# Mutating a minibinder against a GAT domain-containing protein

The target is a GAT domain-containing protein from Peronosporaceae.

Target sequence: MEGDQSRLREYVTASRTLLNAAQDKGEVPDEIQRVQELVECLDNNALKIATALAANRRRGADTGADTTAQLLMEQKQYITKIMKLFEQLSNKPSVASQVAQS

Starting binder sequence: MNKKLDKLIKKADKKFGISKKEFKKLLKKGKKLKKKLGSISINIIPIILLRILASLGFDPDEDLQEILFEQLGYSKEDFKEFKKKIKKAK

Structure prediction before any mutation:
């Protein structure tokens, strides 16, 4: 569990770098921005989970158990939303060639 | 199916209730989306998958990362280029 946060930060940095490069080209599709927004929610919730687990260790976990369970449920909900968005985007006609609007 | 990937899928099912069918569907839809987006988003789909896994508490090693890239339709060359971009982004 402890090593997972360094990987998450690495992937967040890479994702933002890729998005910035696409923005420099004027080629950020709405679909990519929508996915990024959901993944940011997932990342923020992952930080809350890590904080709650650390607090539970200090307190013996009695007061934090319900909060941790709720956060894990929210994590599944975000994953479900991302999976639905992937399905919706994969079924649409290609819109990437139409991204350039001035 | 690779044994490392199967083990990951079983853990995701146990921990979050994401069935093998749902996980395979995610990979299949990700591959289809990668084809539709072309070069603009060539690396964004697998990095999103890796962010999802990391947010769930998984830490796939480089071999499993490469397998995931292959499942999404990326070549070994694409994976090597991704690794270079990750190093430069630091």
């Amino acid at each position: 569990m402890e090593g997972d946060q360094s990987r998450l930060r690495e992937y967040v940095t890479a994702s933002r770098t890729l998005l910035n490069a696409a923005q420099d080209k004027g080629e950020v599709p709405d679909e990519i921005q929508r996915v990024q927004e959901l993944v940011e929610c997932l990342d923020n919730n992952a930080l809350k989970i890590a904080t709650a687990l650390a607090a539970n260790r200090r307190r013996g976990a009695d007061t934090g158990a319900d909060t941790t369970a709720q956060l894990l449920m929210e994590q599944k909900q975000y994953i479900t939303k991302i999976m639905k968005l992937f399905e919706q985007l994969s079924n649409k006609p290609s819109v990437a060639s139409q991204v350039a609007q001035s | 199916m690779n044994k490392k990937l199967d083990k990951l899928i079983k853990k995701a099912d146990k921990k979050f209730g994401i069935s093998k069918k749902e996980f395979k569907k995610l990979l299949k839809k990700g591959k289809k989306l990668k084809k539709k987006l072309g070069s603009i988003s060539i690396n964004i789909i697998p990095i999103i998958l890796l962010r999802i896994l990391a947010s769930l508490g998984f830490d796939p090693d480089e071999d499993l990362q490469e397998i995931l890239f292959e499942q999404l339709g990326y070549s070994k060359e694409d994976f090597k280029e991704f690794k270079k971009k990750i190093k430069k982004a630091k």

All structures and changes in binding described here are computed predictions, not laboratory measurements.

## Valine in place of Phe16, glutamate in place of Gln65

What do these mutations in the binder's first and fourth helices do?

The modelled interaction gets stronger, and this candidate becomes the parent sequence. Glu65 keeps glutamine's hydrogen bond to target Tyr11, and its negative charge adds a salt bridge to target Arg7. Val16 gives up phenylalanine's contact with target Leu72. The new charge pair plausibly explains the gain, though neither mutation is tested alone.

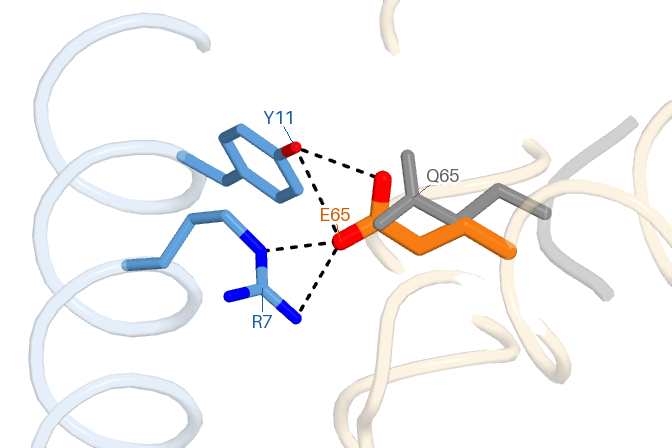
Glutamate (orange) in place of Gln65 (gray), with target Arg7 and Tyr11 (blue). In every panel, a dashed line is a polar contact in that particular model; the discussion ignores those that don't recur across predictions.

## Valine in place of Pro60, serine in place of Asp61, valine in place of Ile86

Does altering a loop and helix 5 matter?

Predicted binding hardly moves, so the parent sequence stays. Val60 preserves proline's backbone hydrogen bond to target Arg7, position 61 remains peripheral, and Val86 meets target Tyr11 and Ala14 just as isoleucine does.

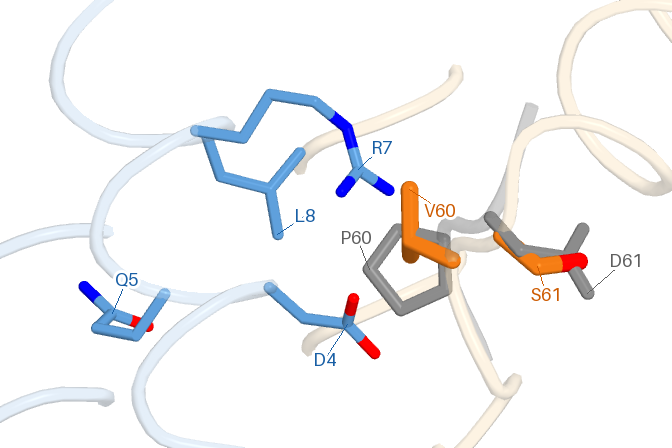
Valine and serine in place of Pro60 and Asp61, with target Asp4, Arg7 and Leu8.

## Valine in place of Pro60, asparagine in place of both Asp61 and Lys90

What if the same loop changes along with the binder's last residue?

The candidate ties with the parent sequence in silico and is set aside. The loop still holds target Arg7 through its backbone. Asn90 hydrogen-bonds to the backbone of target Glu10, which lysine only grazes, without evident net benefit.

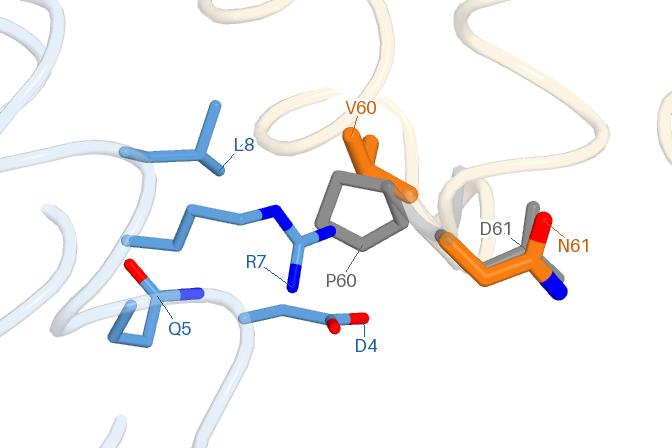
Valine and asparagine in place of Pro60 and Asp61, with target Asp4, Arg7 and Leu8.

## Phenylalanine in place of Leu33, serine in place of Asp61, histidine in place of Lys90

How does a ring in helix 2 fare alongside two loop mutations?

The result is a large predicted loss. Phe33 touches target Phe86 and Leu89, as leucine does, and His90 gains a hydrogen bond to target Glu10. Elsewhere, binder Leu37 and Arg51 lose target Ile32 and Leu42, respectively. The bulkier ring may disturb nearby packing, but the contacts do not clearly explain so large a drop.

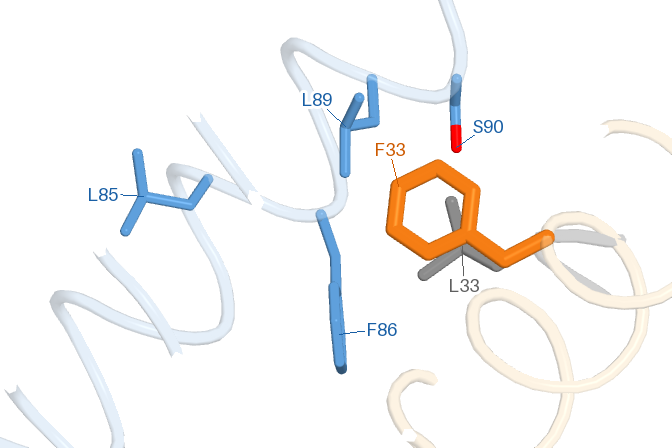
Phenylalanine in place of Leu33, with target Phe86 and Leu89.

## Methionine in place of Ile40, lysine in place of Ile48, histidine in place of Arg51, tyrosine in place of Phe82

What follows when helix 3 changes together with a loop and helix 5?

This candidate underperforms in silico, and its pose shifts. Lys48 lacks isoleucine's packing against target Val35, Val39 and Phe86, a nonpolar patch that probably suits a charge poorly. His51 rests on target Tyr11 but loses arginine's salt bridge to target Asp43. Met40 and Tyr82 make little or no contact.

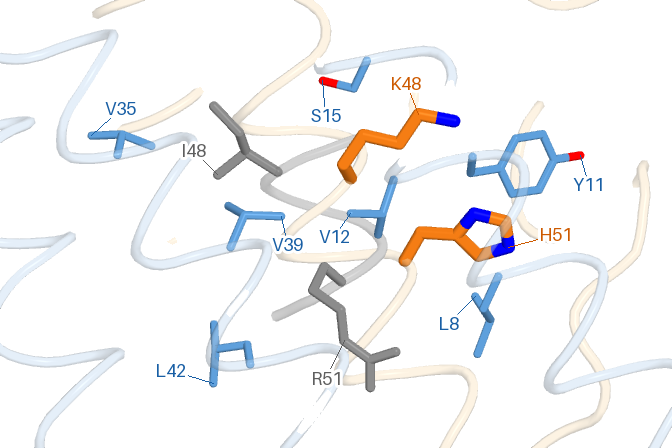
Histidine and lysine in place of Arg51 and Ile48, with target Tyr11, Val35 and Val39.

## Arginine in place of Leu26, valine in place of Ile52, lysine in place of Glu62

How does the complex respond to these mutations across helices 2, 3 and 4?

They are predicted to destabilize it severely, leaving no reliable pose to inspect. In the parent sequence, Leu26 lies against target Met83, Ile52 against target Ile79 and Ile82, and Glu62 near target Arg7. Placing positive charges beside a nonpolar surface and an arginine could be responsible.

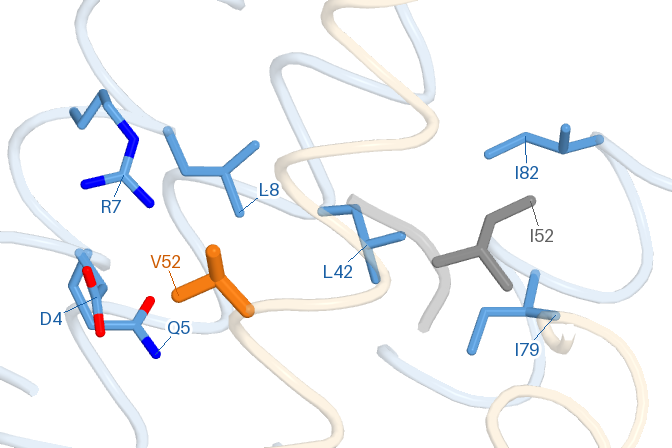
Valine in place of Ile52, superimposed on the parent sequence's pose, with target Leu42, Ile79 and Ile82.

## Arginine in place of Lys15, phenylalanine in place of Leu26, alanine in place of Arg51

What comes of adding bulk to helices 1 and 2 while trimming helix 3?

There is a predicted gain, and all three mutations carry forward. Phe26 extends leucine's contact with target Met83 to Ile82 and Phe86, a hydrophobic cluster suited to an aromatic ring. Arg15 newly reaches target Leu72. Ala51 surrenders arginine's packing and its salt bridge to target Asp43, so that bridge appears dispensable.

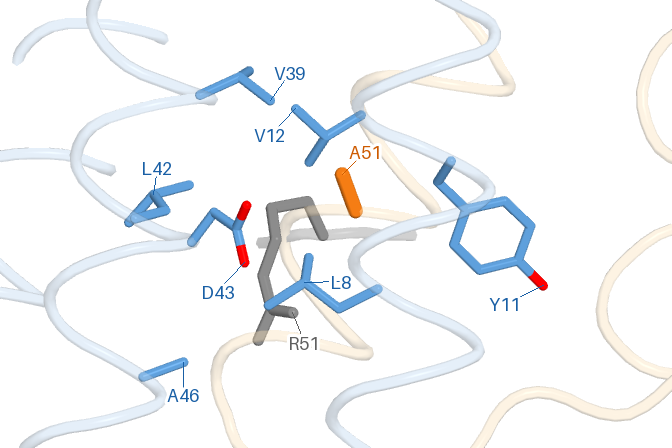
Alanine in place of Arg51, with target Leu8, Val39 and Asp43.

## Glutamate in place of Lys29, aspartate in place of Ser55, phenylalanine in place of Leu56, arginine in place of Lys90

Where do these mutations in helices 2 and 3 and the tail leave the binder?

It is far less likely to bind, by the model. Glu29 gains a hydrogen bond to target Ser90, and Arg90 a salt bridge to target Glu10, while Phe56 keeps leucine's partner, target Ile79. However, Glu29 sits against the like-charged target Glu87, and Asp55 puts a charge where serine meets target Leu8 and Leu42. Repulsion and charge burial may outweigh the new bonds.

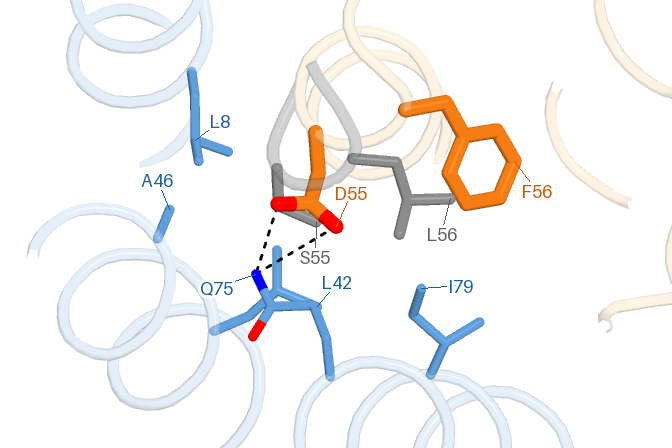
Aspartate and phenylalanine in place of Ser55 and Leu56, with target Leu8, Leu42, Gln75 and Ile79.

## Serine in place of Lys29, threonine in place of Ile48, asparagine in place of Lys90

How do small, neutral polar residues fare in those same segments?

They are predicted to stabilize the complex and enter the parent sequence. Position 29 switches from target Glu87 to Phe86. Thr48, branched like isoleucine, retains target Val35 and Phe86 but loses Val39. Asn90 adds a hydrogen bond to the backbone of target Glu10, although that bond also appears in an earlier tie. No single mutation can take the credit.

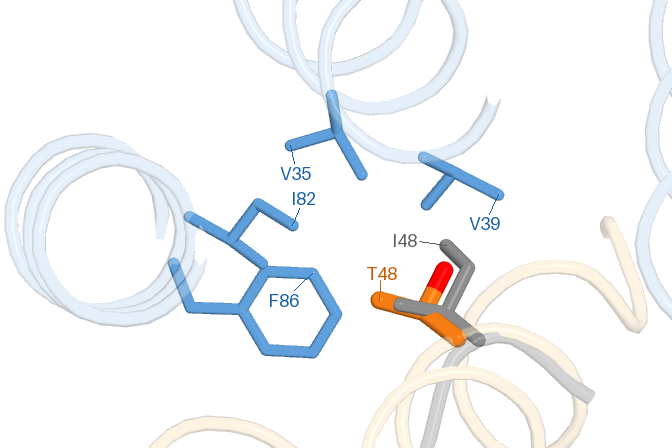
Threonine in place of Ile48, with target Val35, Val39 and Phe86.

## Asparagine in place of Val16, isoleucine in place of Leu50

What is the effect of an amide in helix 1 and different branching in helix 3?

The modelled interaction gets weaker. Asn16 hydrogen-bonds to target Gln75, whereas valine only brushes target Leu72 and Lys76. Ile50 stays on target Tyr11, but neighboring contacts rearrange, and binder Ile52 loses target Ile82. The new bond may not repay the cost of stripping water from the amide.

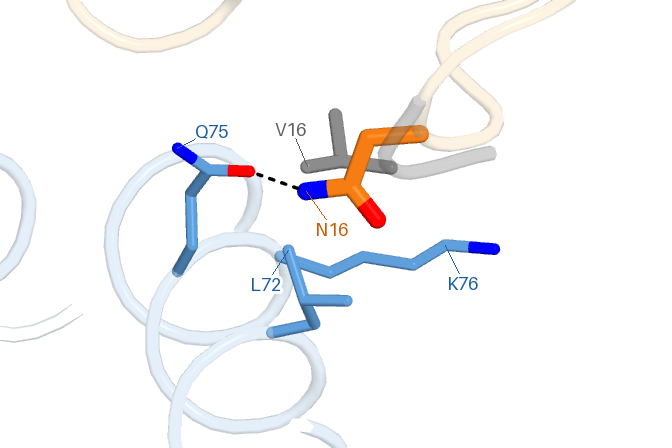
Asparagine in place of Val16, with target Leu72, Gln75 and Lys76.

## Glutamate in place of Lys25, valine in place of Ile52

What happens with a charge reversal in helix 2 and a shorter side chain in helix 3?

The prediction is essentially unchanged, and neither mutation is kept. Glu25 loses lysine's salt bridge to target Glu87, and Val52 holds target Ile79 but releases Ile82. Since valine is tolerated here, the earlier collapse involving it more likely reflects binder Arg26 or Lys62.

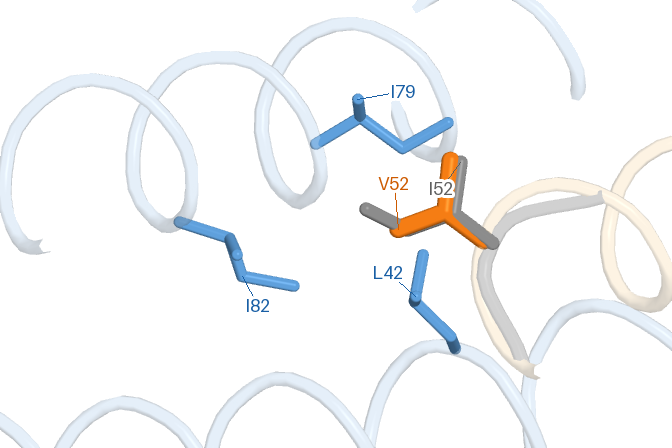
Valine in place of Ile52, with target Leu42, Ile79 and Ile82.

## Tyrosine in place of Lys25, aspartate in place of Ile44, phenylalanine in place of Leu50, leucine in place of Pro60

How does this combination, spanning helices 2 and 3 and a loop, compare?

It underperforms badly in silico. Ile44 lies against target Leu19 and Ile32; aspartate keeps only the latter, probably a poor partner for a charge. Tyr25 cannot form lysine's salt bridge to target Glu87. Phe50 remains on target Tyr11, while Leu60 loses proline's packing against target Arg7 and Tyr11. The damage may be shared.

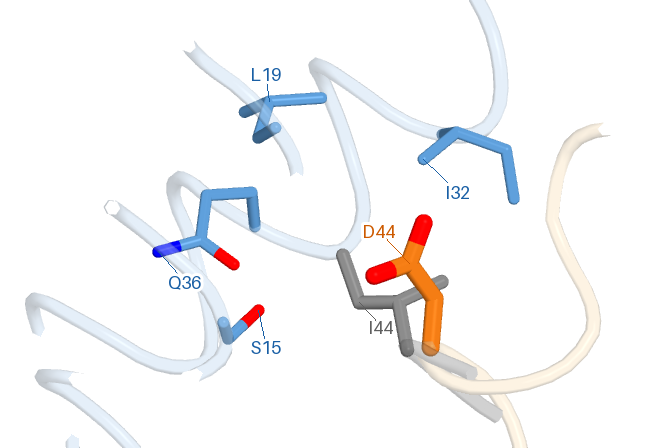
Aspartate in place of Ile44, with target Leu19 and Ile32.

## Valine in place of Phe26, methionine in place of Phe82

Does removing rings from helices 2 and 5 make a difference?

By the model, binding is about as likely as before, and the parent sequence stands. Val26 loses target Ile82 but still covers Met83 and Phe86, suggesting that a smaller hydrophobic residue suffices. Binder Phe82 has only a glancing contact with target Tyr11 to lose.

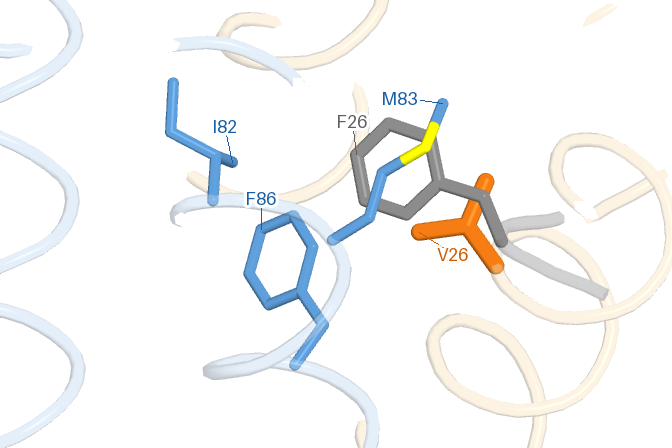
Valine in place of Phe26, with target Ile82, Met83 and Phe86.

## Arginine in place of Glu22, glutamine in place of Leu37, lysine in place of Ile45, isoleucine in place of Thr48

What results from reworking helices 2 and 3 this way?

A predicted loss follows. Arg22 gains a salt bridge to target Glu87 but approaches the positive target Lys84. Lys45 brings a charge to isoleucine's spot against target Phe86, and position 37 stays marginal. Ile48 regains target Val39, so the awkwardly placed charges seem the likelier cause.

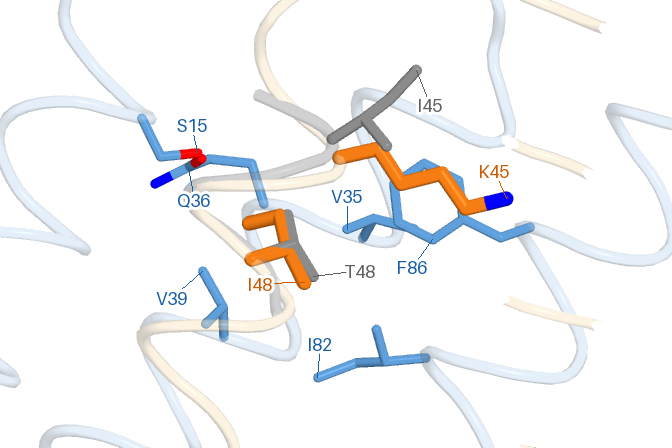
Isoleucine and lysine in place of Thr48 and Ile45, with target Val35, Val39 and Phe86.

## Glutamine in place of Val16, proline in place of Lys32

How do these mutations in helices 1 and 2 affect the complex?

They are predicted to destabilize it. Gln16 gains a hydrogen bond to target Gln75, but Pro32 loses lysine's hydrogen bonds to target Ser90 and Asn91. Proline also tends to distort helices, which may explain why binder Phe26 and Ser29 lose packing.

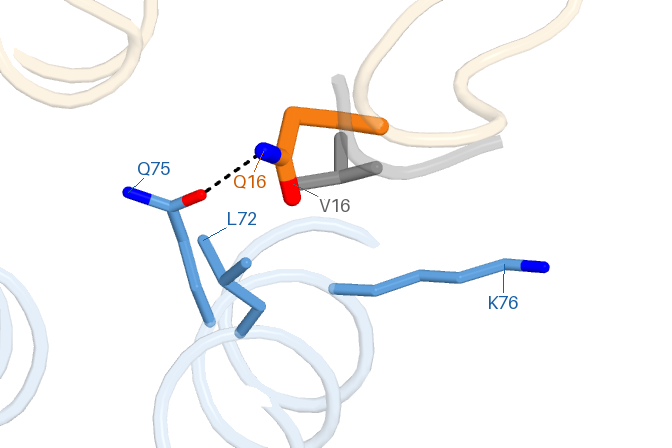
Glutamine in place of Val16, with target Leu72, Gln75 and Lys76.

## Alanine in place of Gly30, aspartate in place of Ile40, leucine in place of Ile47, isoleucine in place of Ala51

What about mutating helices 2 and 3 and the loop between them?

This candidate outperforms the parent sequence in silico and replaces it. Ile51 nestles among target Leu8, Tyr11, Val12 and Val39, a largely nonpolar pocket that alanine scarcely reaches. Ala30 settles against target Phe86, which glycine only skims. Leu47 keeps isoleucine's partners, and Asp40 makes no lasting contact. Fuller hydrophobic packing is a reasonable explanation for the combined gain.

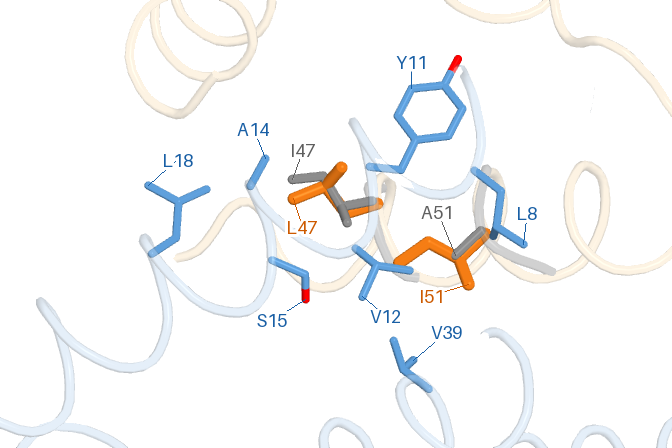
Leucine and isoleucine in place of Ile47 and Ala51, with target Leu8, Tyr11, Val12, Ser15 and Val39.

## Phenylalanine in place of Val16, isoleucine in place of Leu47, arginine in place of Ile51, alanine in place of Ser55

What if three starting residues return to helices 1 and 3, joined by a new alanine?

The modelled interaction gets weaker. Arg51 forms salt bridges to target Glu40 and Asp43, plus hydrogen bonds, but loses target Leu8 and Tyr11 and nears the like-charged target Arg16. Phe16 trades target Leu72 for Gln75 and Lys76, Ile47 adds target Leu18, and Ala55 swaps target Leu8 for Leu42. Polar bonds may be poor compensation for nonpolar packing, though arginine's effect is not isolated.

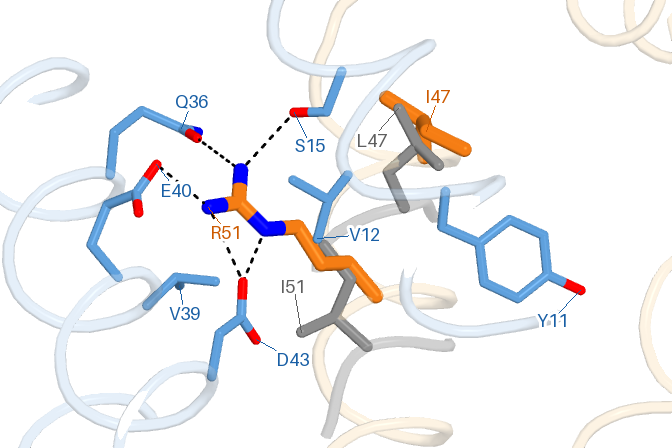
Arginine and isoleucine in place of Ile51 and Leu47, with target Tyr11, Ser15, Glu40 and Asp43.

## What the target wants from a binder

The best design is the candidate that introduces Ala30, Asp40, Leu47 and Ile51. It inherits Arg15, Val16, Phe26, Ser29, Thr48, Glu65 and Asn90, and far outperforms the starting binder in silico.

Its sequence: MNKKLDKLIKKADKRVGISKKEFKKFLKSAKKLKKKLGSDSINIIPLTLLIILASLGFDPDEDLEEILFEQLGYSKEDFKEFKKKIKKAN

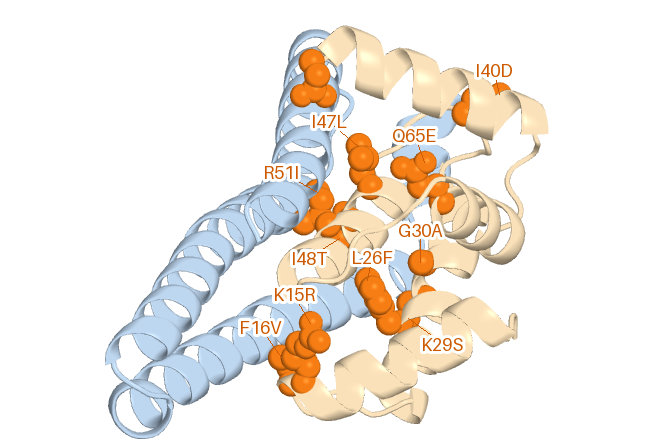
The whole final complex, with the target pale blue, the binder pale orange and side chains that differ from the start as orange spheres.

The predictions favor a mostly hydrophobic face on binder helices 2 and 3, although each preference is inferred from combined mutations. Leu47, Leu50, Ile51 and Ala54 gather around target Tyr11. Phe26, Ala30 and Ile45 meet target Phe86, along with the small, neutral Ser29 and Thr48. Binder Ile44 covers target Ile32, while binder Ile52 and Leu56 cover target Ile79. Valine appears tolerable at binder positions 26 and 52.

Around this face, the predictions favor polar side chains: Glu65 at target Tyr11, Lys32 and Lys36 near target Ser90, and Asn90 at target Glu10. They disfavor candidates with charges at binder positions 26, 44, 45, 48 or 55, an amide at 16, proline at 32 or, less clearly, phenylalanine at 33. Extra salt bridges and hydrogen bonds are no guarantee of a predicted gain, especially when the same candidate puts a charge against the target's nonpolar surface.